The target is a DUF2325 domain-containing protein from Bacillaceae.

Target sequence: MCTIAIIGGSRESSIKKYVESRGVTILFHDGKMNRPSSKYRSMIRKADVVTLMIDALNHNSMKTARGIAKELKKPLVYTKGKGITLAIDLSLLEYEKQK

Starting minibinder sequence: NASSASSFSPDRVRRIARIARRYLDNAEREAAAAGGSSPDYRPPSKEQVRNLRELVRRAEKGSSEDAQELVSLLDRILAKQ

Co-folded model of the target and the binder:
């Protein structure tokens, strides 16, 4: 089982279907808080892969999430798309590569 | 595991191939849904898709070497996003 922290974008109502079909746990934050470091740290600590939706993140959120992921030695995935399905698939590929 | 000079296990090879196939199918679907405008991500070129699909076919047959090459090619494509 793989836990993916996704930061950025919109929570899709269909996320539950993707979780079910792929056997993963998704921790999601839309990335719209200016200084959400404690929230990001809690999510990233639990995650096997951290995925940043870079077109939906401001500079401070990106820097904060990246810094925490590096500190906690978590694999990072960046994607420009809005597609949560694609983000999940790319995250799973990164997970399989790291294990 | 790949880091210990061992090839991917058969189960991991199959998972990688399945995920890659889904990625390619979704990329095609997103491009079609864009209706003449660019999708939100930068899709792989036609040639890259051909190469990826061939590697997926081989990896589905249990070839760890082809699965490793598939992952390497995807890494290069995704690094340019």
């Amino acid at each position: 089982m793989c836990t993916i922290a996704i930061i950025g974008g919109s929570r899709e109502s269909s996320i539950k279907k993707y979780v079910e079909s792929r056997g993963v746990t998704i921790l999601f934050h839309d990335g719209k808080m200016n200084r959400p470091s404690s929230k990001y740290r809690s999510m990233i600590r639990k995650a096997d892969v951290v995925t940043l939706m870079i077109d939906a993140l401001n500079h401070n959120s990106m820097k904060t999430a990246r810094g925490i992921a590096k500190e906690l030695k978590k694999p990072l995935v960046y994607t420009k798309g809005k597609g949560i399905t694609l983000a999940i698939d790319l995250s799973l590929l990164e997970y399989e590569k790291q294990k | 595991n790949a880091s210990s000079a061992s090839s991917f296990s058969p189960d991991r090879v199959r998972r990688i191939a399945r995920i890659a196939r889904r990625y390619l199918d979704n990329a095609e679907r997103e491009a079609a849904a864009a209706g003449g405008s660019s999708p939100d991500y930068r899709p792989p070129s036609k040639e890259q898709v051909r190469n990826l699909r061939e590697l997926v076919r081989r990896a589905e047959k249990g070839s760890s070497e082809d699965a490793q090459e598939l992952v390497s090619l995807l890494d290069r494509i995704l690094a340019k996003q």

All structures and outcomes described here were predicted by computation, and none was measured in an experiment.

Trial 1 made two mutations in the starting binder: D to N at position 40, in a loop, and E to R at position 65, in helix 3. D40 had grazed the target's D55, K80, G81 and K82, while E65 had no lasting contact. The variant ranked higher and became the parent, the design on which further mutations were made. N40 stayed near target D55, K80 and K82, R65 found no steady partner, and binder R12 gained a hydrogen bond to the backbone of target E96. Removing a negative charge near D55 may have helped, but neither mutation was tested alone.

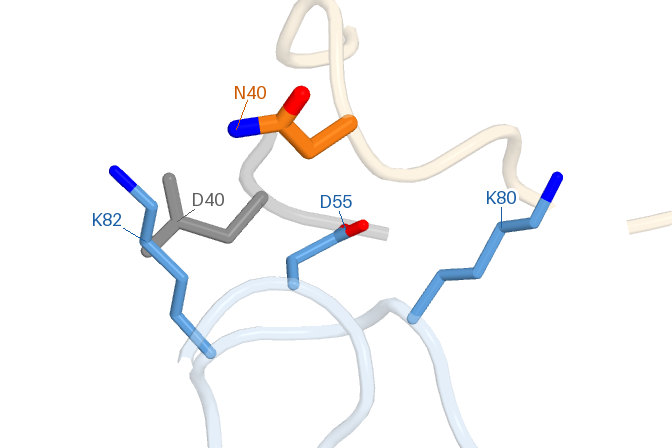
D to N at position 40, with the old side chain in gray, the new one in orange and target D55, K80 and K82 in blue. Dashes in these pictures mark polar contacts in a single prediction; the text goes by what most predictions agree on, which may be fewer bonds.

Trial 2 changed I to T at position 19 and E to R at position 30, both in helix 1. I19 had rested against target D89, L92 and L93, and E30 against target L86. Predicted binding was sharply reduced, and the parent was kept. The variant could not be placed reliably on the target. A small, polar threonine probably covers two leucines poorly, though the charge reversal at position 30 may also have contributed.

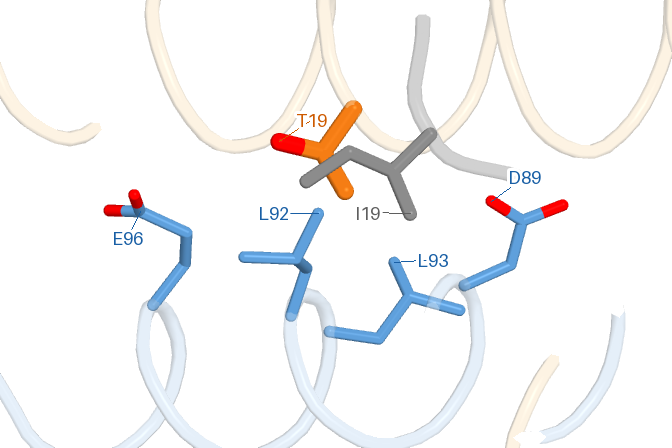
I to T at position 19, shown with target D89, L92, L93 and E96.

Trial 3 tried P to F at position 44, a loop site with no consistent contact with the target. The result was a large predicted gain, and this variant became the parent. F44 made no consistent contact either, so the interface contacts did not explain the result. Replacing proline frees the backbone and might have let the loop settle differently, but that is speculation.

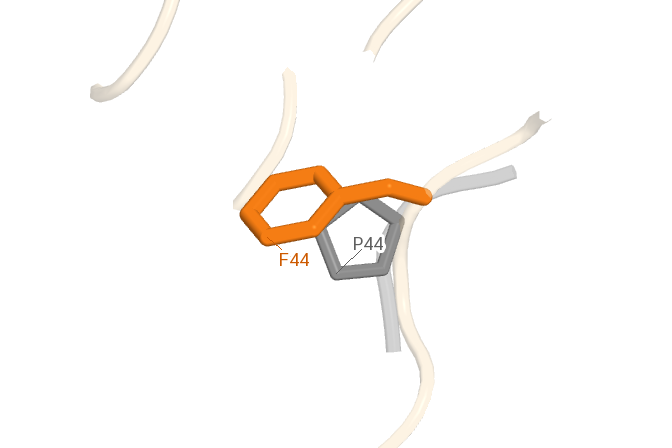
P to F at position 44, with no target residue near enough to be drawn.

Trial 4 paired I to V at position 19 with L to F at position 74, in helix 3. I19 had packed against target D89, L92 and L93, and L74 had only brushed that same L93. The pair ranked far lower than the parent. V19 kept all of isoleucine's partners and F74 pressed more closely on target L93, so no contact was obviously missing. Valine may have filled its space less well, or phenylalanine may have crowded the helices.

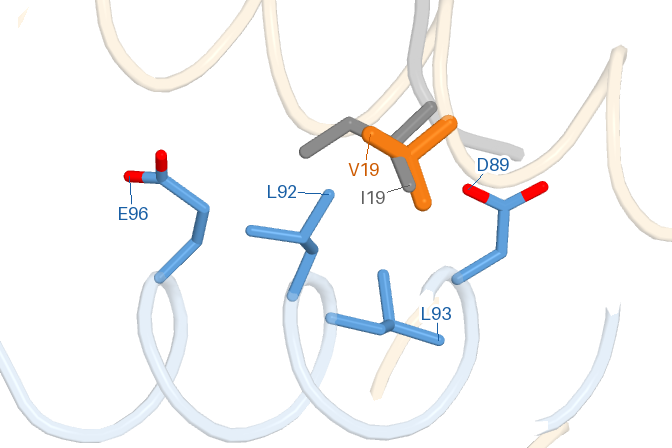
I to V at position 19, beside target D89, L92, L93 and E96.

In trial 5, the mutation was R to M at position 12, in helix 1. The arginine had lain against target E96 and K99 and hydrogen-bonded to the backbone of K99. A large predicted loss followed, with no dependable model of the complex. Methionine is long and flexible but has neither a charge nor a side-chain hydrogen bond donor, which suggests that arginine's polar tip mattered at this end of the target.

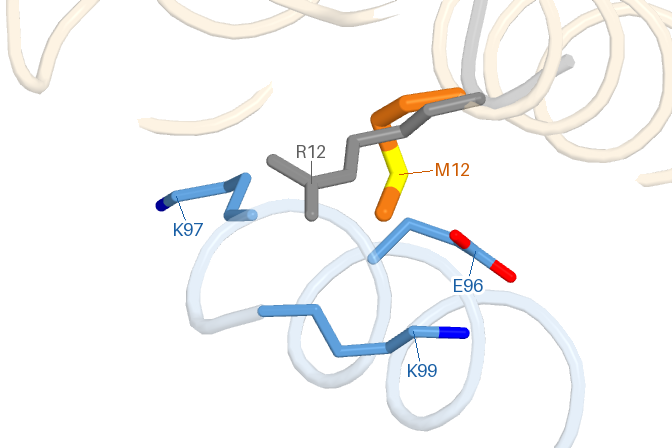
R to M at position 12, overlaid on the parent's pose with target E96, K97 and K99.

Trial 6 combined R to Q at position 12 with N to H at position 26, further along helix 1. R12 had held target E96 and K99, whereas N26 had just reached target T85, L86 and D89. This variant ranked far lower, and its position on the target was uncertain. Losing the positive charge near target E96 was a plausible cause, given trial 5, but the histidine's share could not be separated.

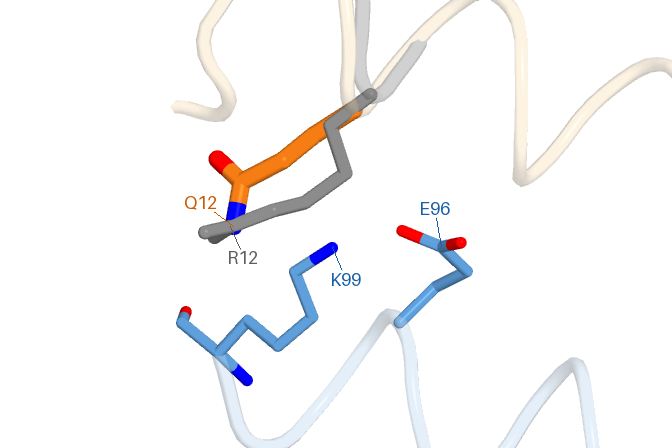
R to Q at position 12, overlaid on the parent's pose with target E96 and K99.

Trial 7 introduced R to F at position 22 and A to Q at position 27, both in helix 1. Binder R22 had formed a salt bridge with target D89 while lying against the target's own R22, and A27 had grazed target L86. Predicted binding was greatly reduced. F22 still touched the target's arginine but no longer held D89, and Q27 made only glancing contact with target L86. The lost salt bridge may have outweighed any relief from separating two positive charges.

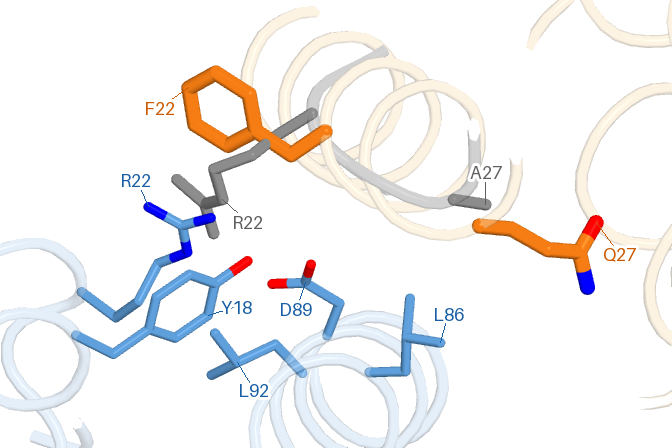
R to F at position 22 and A to Q at position 27, with target Y18, R22, L86, D89 and L92.

Trial 8 changed L to Y at position 78, where helix 3 leaned on target L90. The mutation brought a large predicted loss. The tyrosine still met target L90, and elsewhere binder R15 was no longer close to the like charge of target K99. Neither observation accounted for the loss, although a rigid ring with a polar hydroxyl may have fitted this spot less well than leucine.

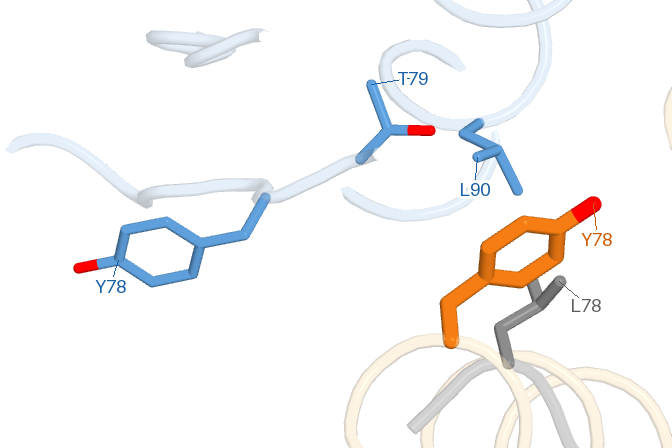
L to Y at binder position 78, with the target's Y78, T79 and L90.

Trial 9 made a single mutation, R to Q at position 22, replacing the arginine that bridged to target D89 and sat against target R22. The design ranked lower. Q22 hydrogen-bonded to the target's arginine, and binder N26 gained hydrogen bonds to target Y18 and D89, but the salt bridge was gone. Apparently the new neutral bonds did not make up for it, even with the like-charge pairing removed.

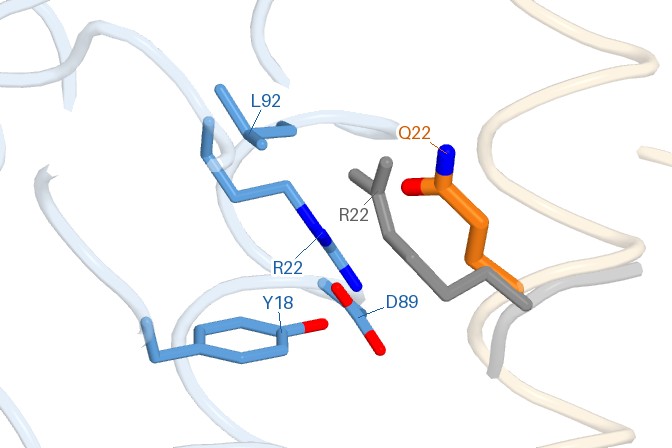
R to Q at binder position 22, with the target's Y18, R22, D89 and L92.

Trial 10 changed Y to R at position 23, in helix 1, and L to R at position 78. Y23 had covered target L86, D89 and L90, and L78 had shared L90 with it. Predicted binding was severely reduced, and no convincing bound arrangement emerged. Together the mutations put two positive charges where the binder had covered leucines, and burying charge against such a greasy surface was probably costly.

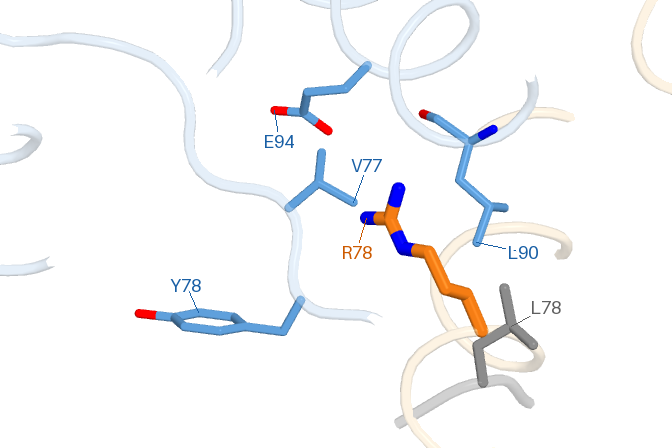
L to R at binder position 78, with the target's V77, Y78, L90 and E94.

Trial 11 tested A to V at position 27, where alanine's methyl group had only just reached target L86. Predicted binding was essentially unchanged, so the parent stayed. Valine did pack against target L86. The added contact may have been too small to matter, or it may have been offset by valine's weaker preference for a helix.

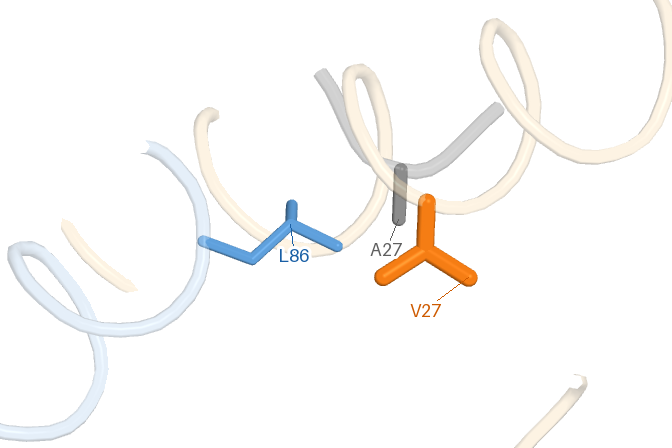
A to V at position 27, next to target L86.

Trial 12 brought together R to E at position 15 and Y to K at position 23, both in helix 1. R15 had formed a salt bridge with target E96, close to target K99, and Y23 had lain across target L86, D89 and L90. The variant ranked far lower and could not be positioned with confidence. Either mutation could have been responsible: glutamate would be expected to repel E96, and lysine lacks the broad ring that covered the leucines.

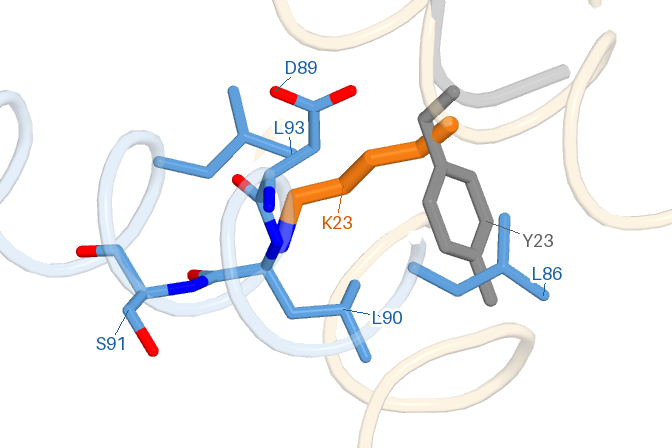
Y to K at position 23, overlaid on the parent's pose with target L86, D89, L90, S91 and L93.

In trial 13, L to M at position 78 replaced the leucine that rested on target L90. This was a predicted loss. Methionine packed against target T79 instead of L90. Together with the tyrosine in trial 8, this suggested that hydrophobic character alone was not enough, and that leucine's compact, branched shape suited the site.

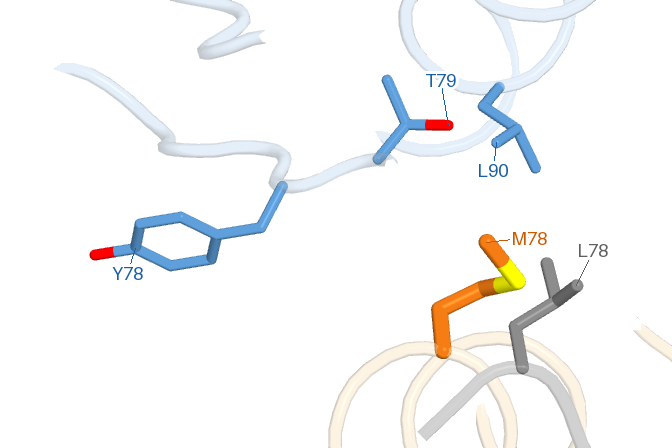
L to M at binder position 78, with the target's Y78, T79 and L90.

Trial 14 changed I to Y at position 19, amid target D89, L92 and L93. Predicted binding was strongly reduced. Y19 kept the two leucines but reached target E96 in place of D89. Binder I16 and A20 now touched target L93, while binder Y23 lost its packing on target D89. The large ring seemed to have shifted the way helix 1 sat, so the new contacts probably reflected a disturbed fit.

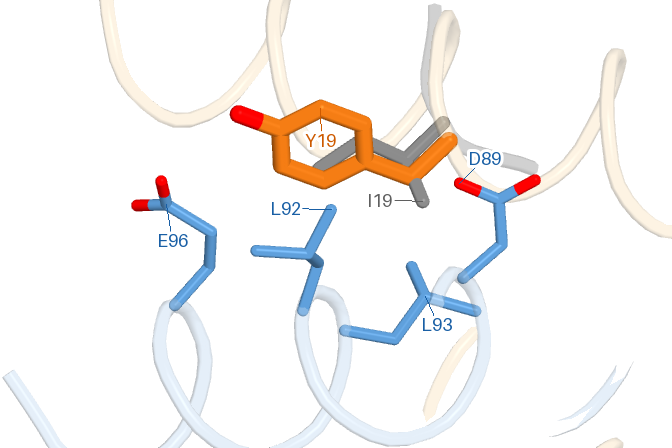
I to Y at position 19, among target D89, L92, L93 and E96.

Trial 15 reversed two charges, with R to E at position 12 and R to E at position 22. The first arginine had contacted target E96 and K99, and the second target D89 and R22. The predicted loss was large, leaving no trustworthy placement of the binder. Both glutamates would have faced acidic target residues, making repulsion a likely reason despite the basic residues nearby.

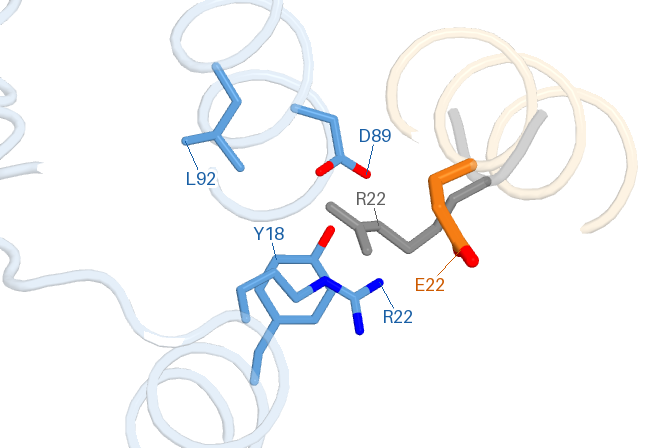
R to E at position 22, overlaid on the parent's pose with target Y18, R22, D89 and L92.

Trial 16 tried R to Q at position 15, where arginine had paired with target E96 while sitting near the positive charge of target K99. It ranked far lower than the parent. Q15 still touched E96 but could not form a salt bridge, and binder R12 lost its packing on that glutamate too. This single mutation pointed to the charge at position 15 as important, perhaps also for keeping R12 seated.

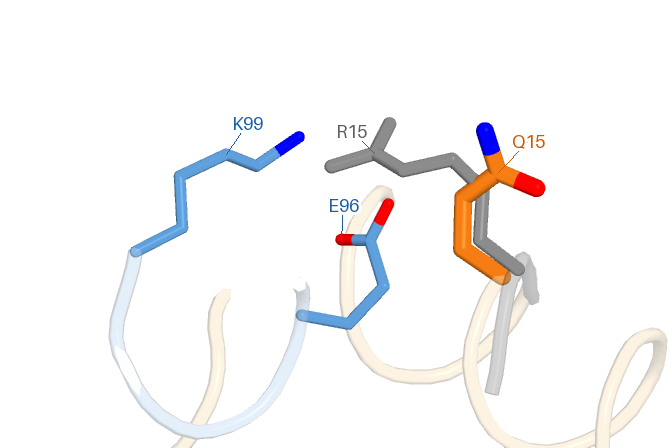
R to Q at position 15, with target E96 and K99.

Trial 17 combined F to Y at position 8, in a loop, with A to L at position 27. F8 had no steady partner on the target, and A27 had brushed target L86. Predicted binding was improved, and both mutations passed into the new parent. Y8 lightly touched target K97, and L27 packed against target L86. Leucine reaches further than valine and is more comfortable in a helix, which could explain the contrast with trial 11, but the tyrosine may have contributed as well.

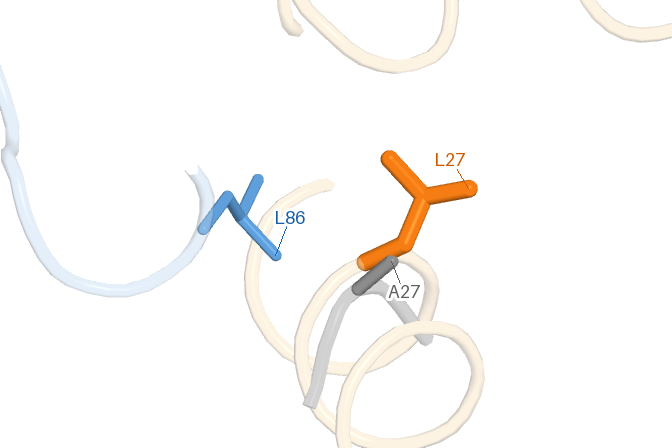
A to L at position 27, next to target L86.

Trial 18 made N to H at position 26 on its own. The asparagine had loosely bordered target R22, T85, L86 and D89. The variant ranked lower. Histidine packed more closely on target T85 and L86, so closer contact did not bring a predicted gain. The smaller amide may have suited this partly polar edge better, though the contacts gave no clear reason.

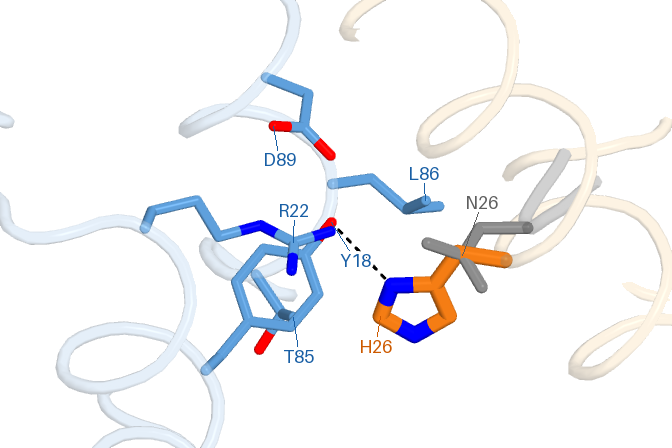
N to H at position 26, with target Y18, R22, T85, L86 and D89.

Trial 19 applied the mutations of trial 6 to the current parent: R to Q at position 12 and N to H at position 26. R12 had lain against target E96 and K99, and N26 had skimmed target R22, T85, L86 and D89. Predicted binding was reduced. Q12 hydrogen-bonded to the backbones of target E96 and K99 but lacked arginine's packing, H26 met target Y18, T85 and L86, and binder I16 moved from target E96 to L93. Since H26 alone had also ranked lower, the loss could not be assigned to Q12.

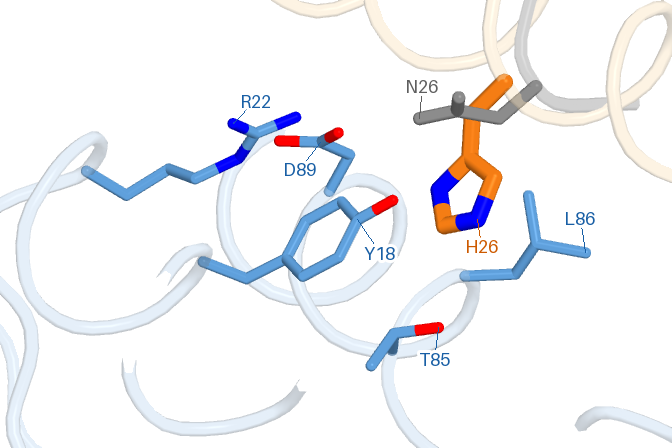
N to H at position 26 in the double mutant, with target Y18, R22, T85, L86 and D89.

The best design overall came from trial 17 and ranked far higher than the start. It carried F to Y at position 8, A to L at position 27, D to N at position 40, P to F at position 44 and E to R at position 65.

Final sequence: NASSASSYSPDRVRRIARIARRYLDNLEREAAAAGGSSPNYRPFSKEQVRNLRELVRRAEKGSSRDAQELVSLLDRILAKQ

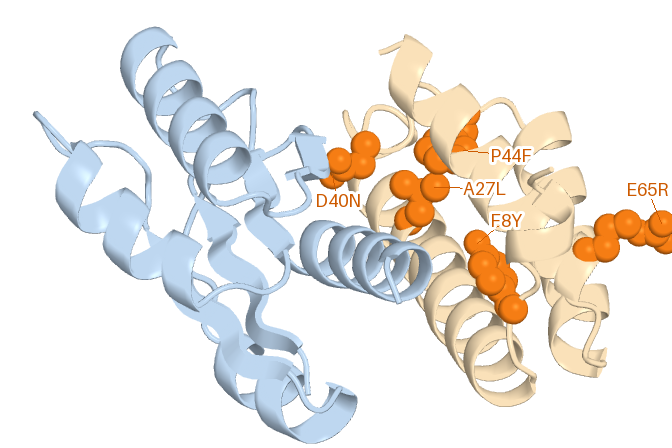
The final complex, with the target in pale blue, the binder in pale orange and side chains that differ from the start as orange spheres.

For this target, the predictions favored closely fitted hydrophobic side chains over a row of helical leucines: binder I19 on target L92 and L93, Y23 on target L86 and L90, and L78 on target L90. Binder L27 and N40 also lay against target L86, though neither was tested alone. Away from the contacts, phenylalanine was strongly preferred to proline at loop position 44, for reasons that remained unclear.

Around that core, the predictions favored arginine at binder positions 12, 15 and 22, facing target E96, the K99 backbone and D89. Binder I16 on target E96, V71 and D75 on target K97, and Q81 on target K80 completed the modelled interface but were never varied. The predictions argued against neutralizing or reversing those arginines, placing charges over the leucines, changing the size or shape of I19 or L78, and putting histidine at position 26, even when such a mutation added contacts.